# Mutating a minibinder against a DUF6817 protein

The target is a DUF6817 domain-containing protein from Actinomycetes, shown here as what may be a single domain: MQQFVAMLESRGARKIRHPGGDLLAHLTRVAHLLESWGADGDLCVAGLCHACYGTDEFGVDLFDSARRDELTLVIGHRAEALVYVYAACDRKHVFPQLGRQNPVEFRDRFTDTTRLMPTADLNRFMELTAANELDLVRHNTEFKEQHGHGLLDLFTRTRKLLSAAAWRDCQELLET

The starting design is a 64-residue minibinder: SSASPTPARQAELRALFAEFIARNRDRPDIRNQFLIWSVANGFTPDEQSFAVDLMLAWLKENGR

In silico complex, binder last:
Amino acid sequence: MQQFVAMLESRGARKIRHPGGDLLAHLTRVAHLLESWGADGDLCVAGLCHACYGTDEFGVDLFDSARRDELTLVIGHRAEALVYVYAACDRKHVFPQLGRQNPVEFRDRFTDTTRLMPTADLNRFMELTAANELDLVRHNTEFKEQHGHGLLDLFTRTRKLLSAAAWRDCQELLET
Amino acid sequence: SSASPTPARQAELRALFAEFIARNRDRPDIRNQFLIWSVANGFTPDEQSFAVDLMLAWLKENGR
């Protein structure tokens, strides 16, 4: 884990402002939260690296999504696949389907293509999503005020895709 | 948004990489050692991309 933190720092993650301090602090907290929920090593590393290609909602790119072999070399195929899927997710297309449709049609915003998403991938995607969104809820009062109700609805509809620990934290942080 | 390293800098990077390989080729954790090495050298993004290409080529040539 420390070698990945050093890599992210060398790419400027500590210099980017983010709720709760800087982007590196945010990424580290997300990885720790996933670990506290019992996530495996690949999912924890994906949490630490989830912003490497940016996201639909956060337009920073520490690595080039056209050069996926670079991040893959460092974190491995399984962790990088999770980072890619999280970054590539067209949220306006995908999020309305979560907990309402099976199979989920995943739209990749980098390639403008779609594919059906296996349930196993949905479990890991939702766990990562919960860890990231809950960190924002904890460290950004305006974000919680603007988005907390919608996030509670999302995680309620998808609670069976979340670990018990993740669902418990969702309930505790996102008003009833 | 980055340019390739200059030819002179590329030659320096190839030499640094050769030294890295000489020290590390027999390590099963060579990918982790490559990450540590590249961070320790403080490469720019263009230099890091060039070094990654060297590492990928070496891994392919050596069946790893």
């Amino acid at each position: 884990m420390q070698q990945f933190v050093a890599m992210l720092e060398s790419r400027g993650a500590r210099k980017i402002r983010h709720p709760g301090g800087d982007l590196l602090a945010h990424l580290t907290r997300v990885a720790h939260l996933l670990e506290s929920w019992g996530a495996d090593g690949d999912l924890c590393v994906a949490g630490l690296c989830h912003a490497c290609y940016g996201t639909d909602e956060f337009g920073v790119d520490l690595f080039d999504s056209a050069r996926r072999d670079e991040l893959t070399l460092v974190i491995g195929h399984r962790a990088e696949a999770l980072v890619y899927v999280y970054a590539a997710c067209d949220r306006k297309h995908v999020f309305p389907q979560l907990g309402r449709q099976n199979p989920v049609e995943f739209r990749d915003r980098f390639t403008d293509t779609t594919r059906l998403m296996p349930t196993a991938d949905l479990n890991r995607f939702m766990e990562l999503t919960a860890a990231n969104e809950l960190d924002l809820v904890r460290h950004n009062t305006e974000f919680k005020e603007q988005h907390g109700h919608g996030l509670l609805d999302l995680f309620t509809r998808t609670r069976k895709l979340l670990s018990a620990a993740a669902w418990r934290d969702c309930q505790e942080l996102l008003e009833t | 948004s980055s340019a390739s390293p200059t030819p002179a800098r590329q030659a320096e990077l190839r030499a640094l990489f050769a030294e890295f390989i000489a020290r590390n080729r027999d390590r099963p954790d060579i990918r982790n050692q490559f990450l540590i090495w590249s961070v320790a050298n403080g490469f720019t993004p263009d230099e890091q991309s060039f070094a990654v290409d060297l590492m990928l080529a070496w891994l392919k040539e050596n069946g790893r």

The site on the target is mostly helical, with a hydrophobic patch (Phe4, Ala6, Met7, Leu73, Val74) beside a charged stretch (Arg67, Asp69, Glu70). On the binder's helix 2, Leu35 and Val39 cover much of the patch, while Arg31 and Phe34 meet target Leu73. On its helix 3, Val52 and Met55 also lean against that leucine, and Ser49, Asp53 and Leu56 face the charged stretch.

All structures and binding outcomes here are computed, not measured. Each mutant is compared with its parent, the best design up to that point.

## 1. S2R and A3K

With S2R and A3K, predicted binding is stronger. Neither original loop residue holds a contact with the target, and Lys3 makes none either. Arg2 comes near target Arg11, while binder Asp53 now lies near target Asp69. Both pairings put like charges together, so the contacts do not explain the gain. The double mutant becomes the parent.

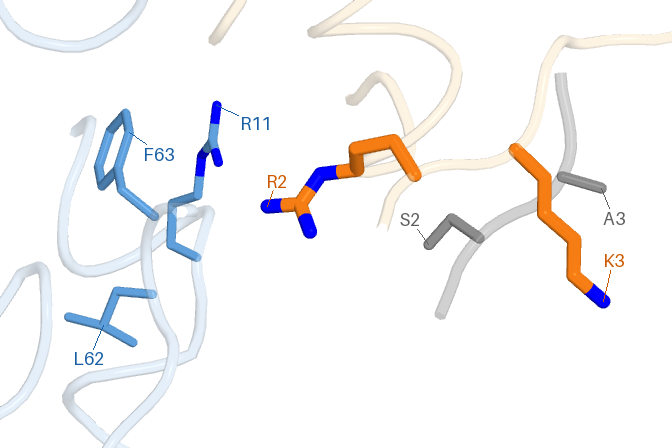
S2R and A3K, with old side chains in gray, new ones in orange, and target Arg11, Leu62 and Phe63 in blue. Here and below, any dashes link polar atoms that lie close in one sampled model; the discussion ignores those that don't recur across predictions.

## 2. F43L

F43L raises predicted affinity. Neither phenylalanine nor leucine at this loop position steadily touches the target, but binder Gln48 gains hydrogen bonds to target Ser10 and Arg11. The smaller side chain may let the start of helix 3 settle into a better position. F43L is carried forward.

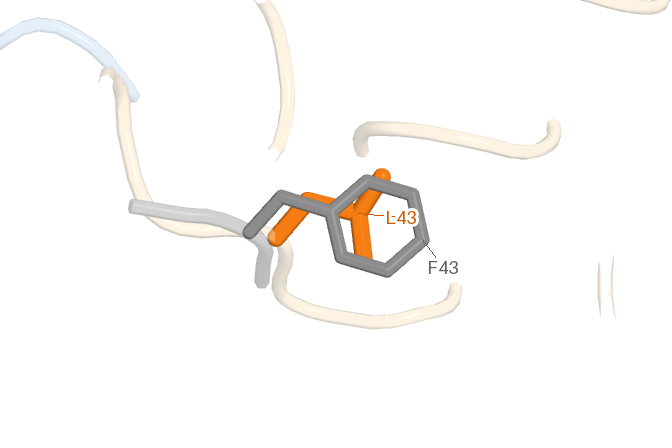
F43L, with no target residue near enough to be drawn.

## 3. R2M

R2M leaves predicted binding about the same. Methionine removes the positive charge near target Arg11 and grazes target Asp64, while binder Val39 loses contact with target Met7. These effects may cancel, or position 2 may matter little. The parent keeps Arg2.

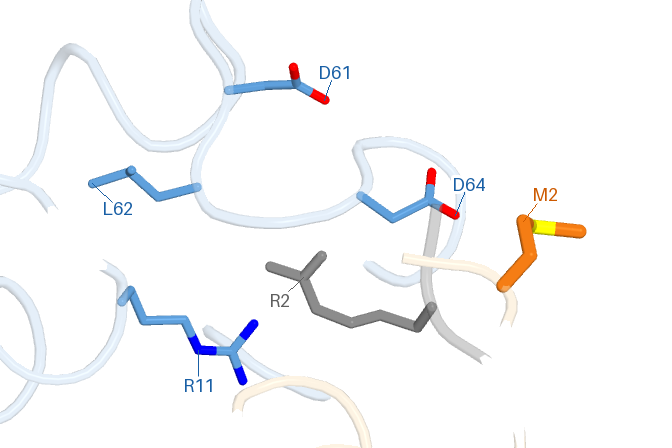
R2M beside target Arg11, Asp61, Leu62 and Asp64.

## 4. D53W and L56N

Together, D53W and L56N are computed to be highly unfavorable. In the parent, Asp53 forms a salt bridge with target Arg67, and Leu56 rests against target Asp69. The mutant cannot be placed reliably on the target. Losing the charge pair and making position 56 polar are both plausible causes, and both mutations are dropped.

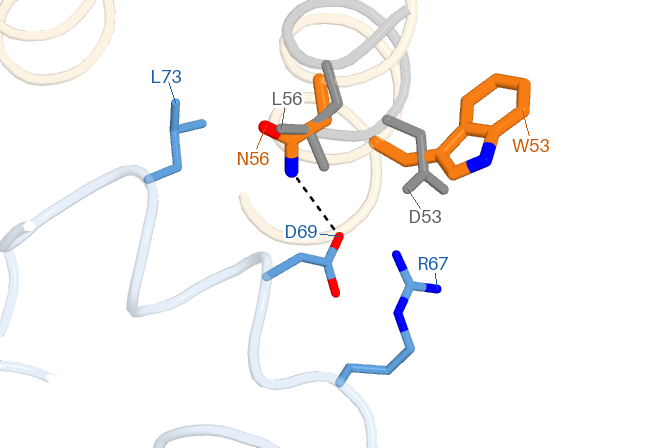
D53W and L56N with target Arg67, Asp69 and Leu73.

## 5. I36V and L56D

The mutant carrying I36V and L56D is far less likely to bind, by the model, and is discarded. Binder Ile36 only brushes target Gln3, whereas Leu56 lies against target Asp69. No dependable complex emerges for the mutant, but an aspartate at position 56 would face an acidic surface. Repulsion is a reasonable guess, although I36V may contribute.

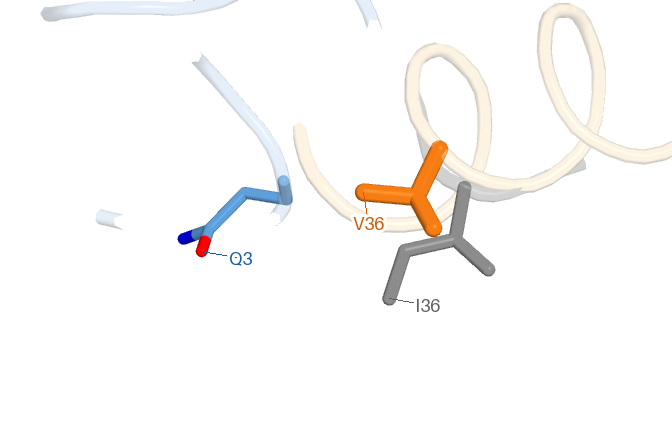
I36V near target Gln3, with the mutant laid onto the parent's pose.

## 6. V52T and L56F

Predicted affinity falls sharply with V52T and L56F, so the parent stands. Binder Val52 touches target Glu70 and Leu73; threonine, similar in size but polar, keeps only Glu70. Phe56 reaches target Leu73 as well as Asp69. Farther away, binder Val39 loses target Ala6, and Gln48 loses its hydrogen bonds to target Ser10 and Arg11. The pair seems to shift how the whole binder sits.

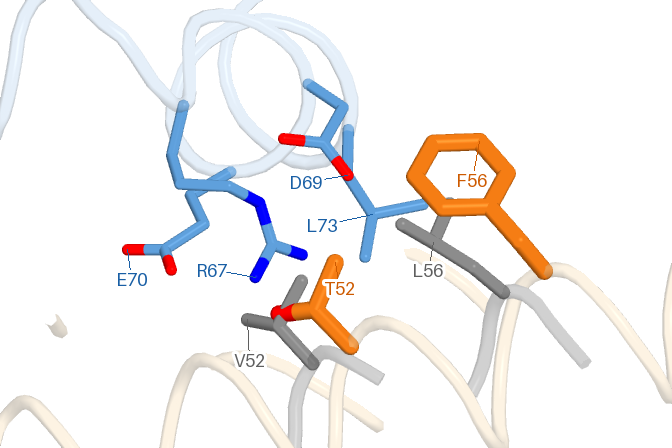
V52T and L56F among target Arg67, Asp69, Glu70 and Leu73.

## 7. L35W and M55W

L35W combined with M55W underperforms badly in silico. The parent's Leu35 nestles among target Gln3, Phe4, Met7 and Val74, and its Met55 meets target Leu73. With both tryptophans, no convincing bound arrangement is found. These positions probably lack room for such large rings, though either mutation could be responsible. Neither is kept.

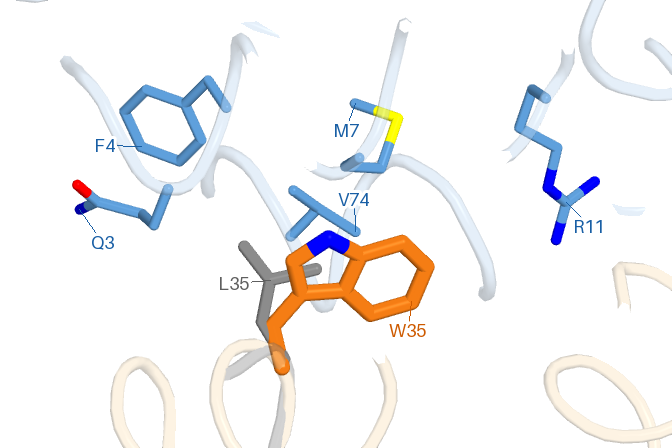
L35W with target Gln3, Phe4, Met7, Arg11 and Val74.

## 8. S49V and L59M

Predicted binding is weaker with S49V and L59M. In this parent, Ser49 hydrogen-bonds to target Glu70. Valine has no hydroxyl and only skims target Arg11, Arg67 and Glu70. Met59 makes fuller contact with target Leu73 than Leu59 does, but that may not repay a lost polar bond in charged surroundings. The parent is unchanged.

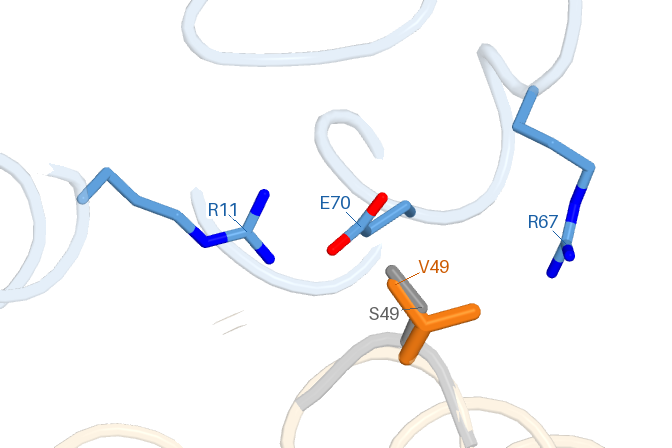
S49V facing target Arg11, Arg67 and Glu70.

## 9. L59A

L59A makes predicted affinity drop steeply. Binder Leu59 has only a glancing contact with target Leu73, and alanine has no stable contact at all. So small a loss hardly explains the result; the leucine may also support the binder's own fold. Leu59 stays.

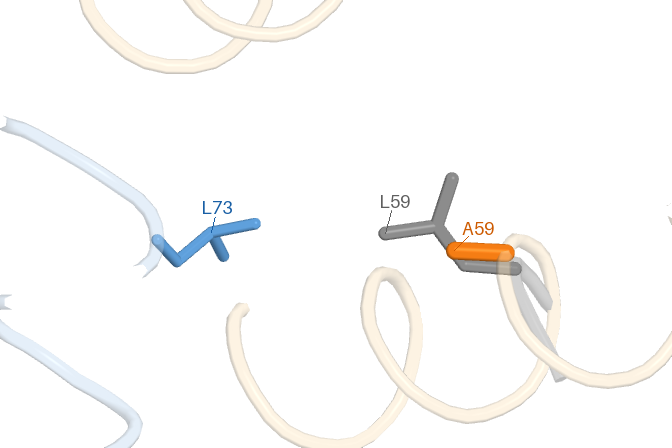
L59A near target Leu73.

## 10. N32H

N32H is computed to be unfavorable. Binder Asn32 hydrogen-bonds to target Gln3, whereas histidine merely rests against it. Histidine can form hydrogen bonds too, but its ring presumably cannot match the geometry of the small amide here. Asn32 is retained.

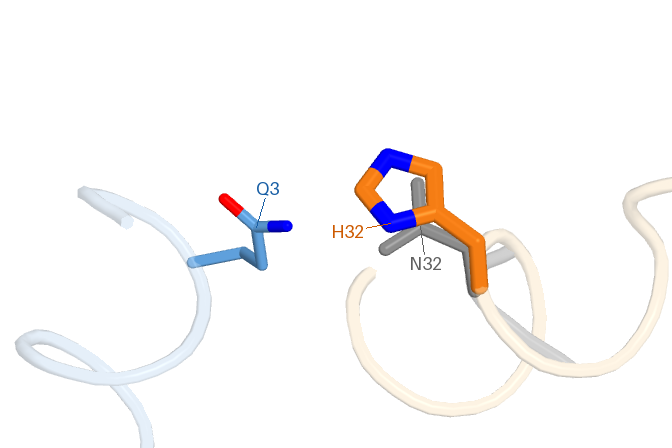
N32H next to target Gln3.

## 11. M55E

With M55E, predicted binding is much weaker. Binder Met55 lays a flexible, nonpolar chain against target Leu73, and the glutamate mutant has no well-defined placement. The likely cost is burying a carboxylate against a leucine, which offers nothing to replace the water stripped from the charge. The parent keeps Met55.

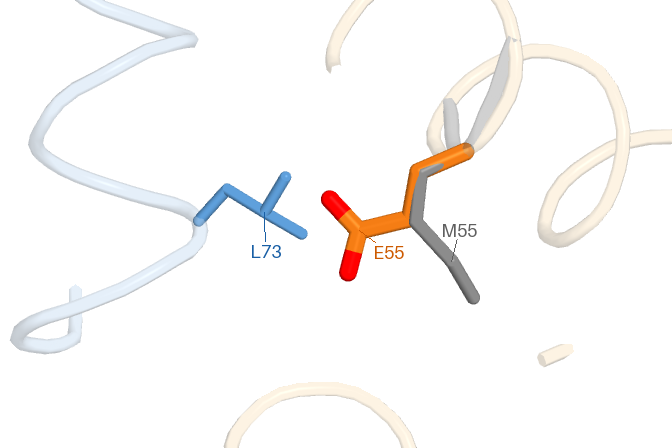
M55E by target Leu73, with the mutant overlaid on the parent's pose.

## 12. L35F and P45F

By the model, L35F with P45F is much less likely to bind, and the pair is set aside. Binder Leu35 fills the hydrophobic patch, while Pro45, at the start of helix 3, lightly touches target Ser10 and Arg11. The mutant's position on the target is uncertain. As in mutant 7, an aromatic ring at position 35 may crowd the patch, but again a second mutation clouds the reading.

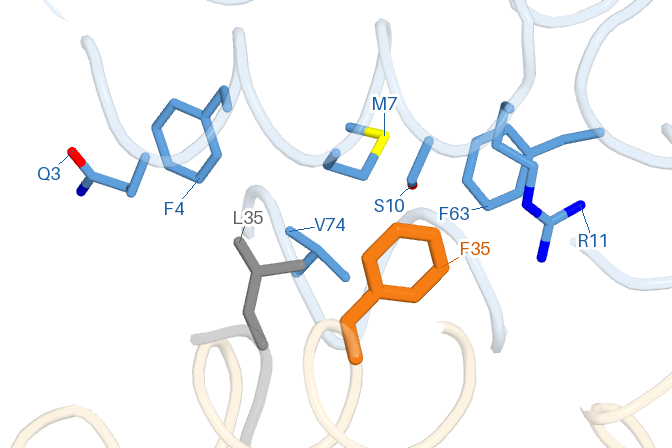
L35F surrounded by target residues including Gln3, Phe4, Met7 and Val74.

## 13. V52A

V52A makes predicted affinity rise sharply. Valine presses against target Glu70 and Leu73, whereas alanine only just reaches them, so added contact at this position is not the explanation. Alanine favors helices more than β-branched valine or threonine does, and its small size may let helix 3 sit more comfortably against the target. This mutant becomes the parent.

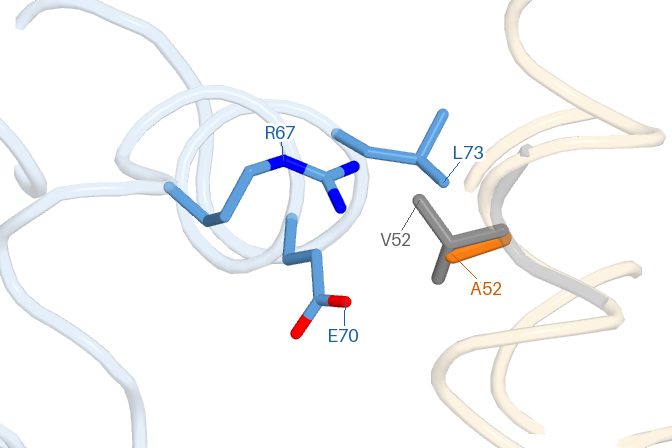
V52A opposite target Arg67, Glu70 and Leu73.

## 14. F34L and L56M

F34L with L56M underperforms the new parent in silico and is not adopted. Leu34 retains only a trace of the contact that Phe34 makes with target Leu73. Met56 touches target Asp69 and Leu73, just as Leu56 now does. The contacts point toward position 34, though the two effects are not separated.

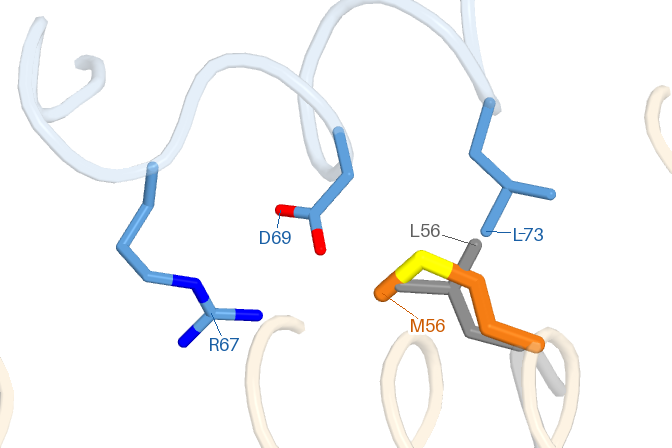
L56M alongside target Arg67, Asp69 and Leu73.

## 15. L35Q and M55F

L35Q and M55F together weaken predicted binding greatly. Gln35 still reaches target Met7 and Val74 but loses the leucine's contacts with target Gln3 and Phe4. Phe55, like methionine, lies against target Leu73. A polar amide in the hydrophobic patch is a likely liability, although the stiffer ring at position 55 may also cost something. Both mutations are dropped.

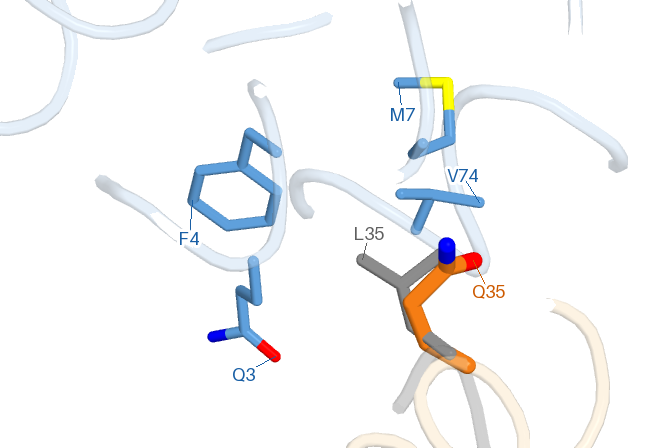
L35Q amid target Gln3, Phe4, Met7 and Val74.

## 16. F34W

F34W is computed to be strongly unfavorable. Binder Phe34 sits against target Leu73, but tryptophan holds no lasting target contact, and the neighboring Leu35 loses target Gln3. The larger ring probably cannot fit the same space and disturbs the seating of helix 2. Phe34 remains.

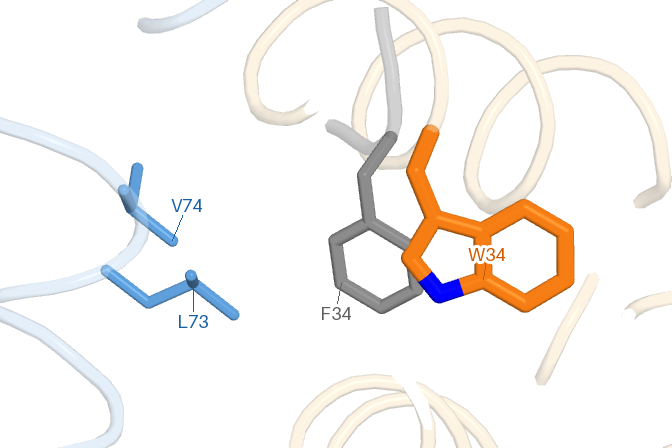
F34W with target Leu73 and Val74.

## 17. S1N and Q48E

Predicted affinity plunges with S1N and Q48E. Binder Ser1 has no regular partner on the target, while Gln48 hydrogen-bonds to target Ser10 and Arg11 and lies along the arginine. The mutant yields no trustworthy complex. Glutamate might seem a natural match for arginine, but it cannot donate a hydrogen bond and is costlier to bury. That could explain the loss, though S1N is not ruled out. Neither is carried forward.

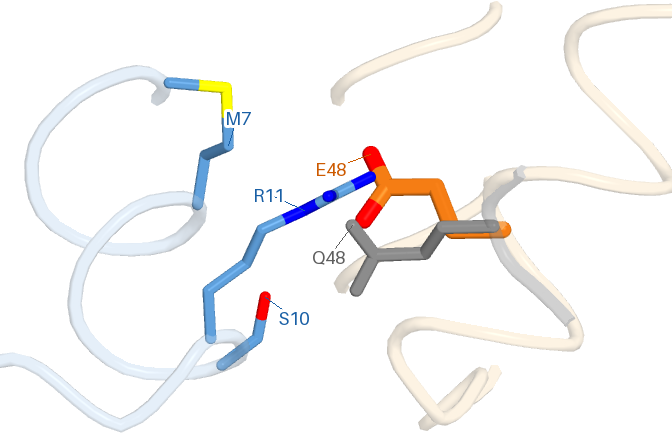
Q48E near target Met7, Ser10 and Arg11, with the mutant superimposed on the parent's pose.

## 18. L56F

L56F gives weaker predicted binding. Both leucine and phenylalanine contact target Asp69 and Leu73, so the partners alone do not explain it. The rigid ring may fit this edge of the patch less well, which would also be consistent with mutant 6. Leu56 is kept.

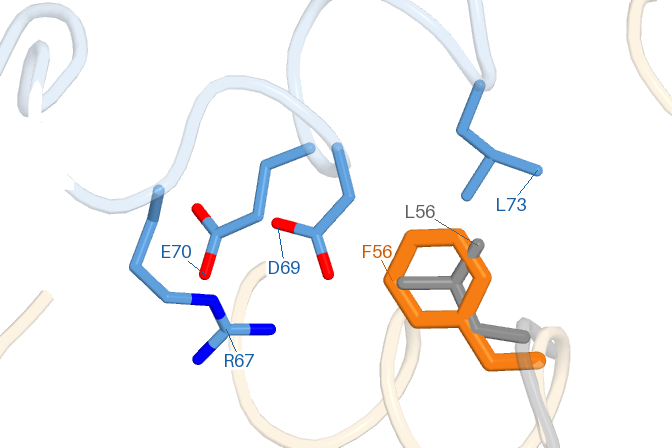
L56F beside target Arg67, Asp69, Glu70 and Leu73.

## The final design and what the target wants

The best design carries S2R, A3K, F43L and V52A. Its interface is modelled with confidence, and its predicted binding is far stronger than that of the starting design.

Its sequence is: SRKSPTPARQAELRALFAEFIARNRDRPDIRNQFLIWSVANGLTPDEQSFAADLMLAWLKENGR

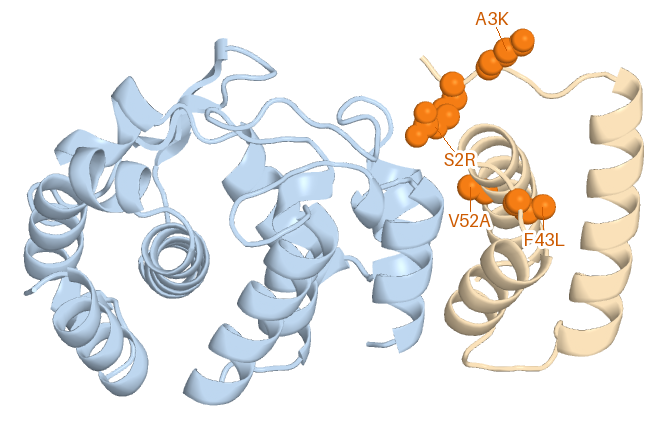
The whole final complex, with the target in pale blue, the binder in pale orange, and side chains that differ from the start as orange spheres.

The predictions favor a binder that covers the hydrophobic patch with closely fitted nonpolar side chains. Binder Leu35 sits among target Phe4, Met7 and Val74, with Val39 over target Ala6 and Met7. Binder Arg31, Phe34, Met55 and Leu56 gather around target Leu73, and Leu59 matters despite its light touch. At binder position 52, alanine is strongly preferred to valine, and in the loop, Leu43 helps without steadily contacting the target.

Around this core, the predictions favor specific polar partners: binder Asn32 for target Gln3, the neutral amide of Gln48 for target Ser10 and Arg11, the hydroxyl of Ser49 for target Glu70, and the acid of Asp53 for target Arg67. Of these, only Asn32 is tested by a single mutation.

The clearest things to avoid are a negative charge at binder position 55, bulkier rings at 34 or 56, and trimming 59 to alanine. Double mutants also argue, less directly, against aromatic or polar residues at 35 and polar or acidic ones at 56.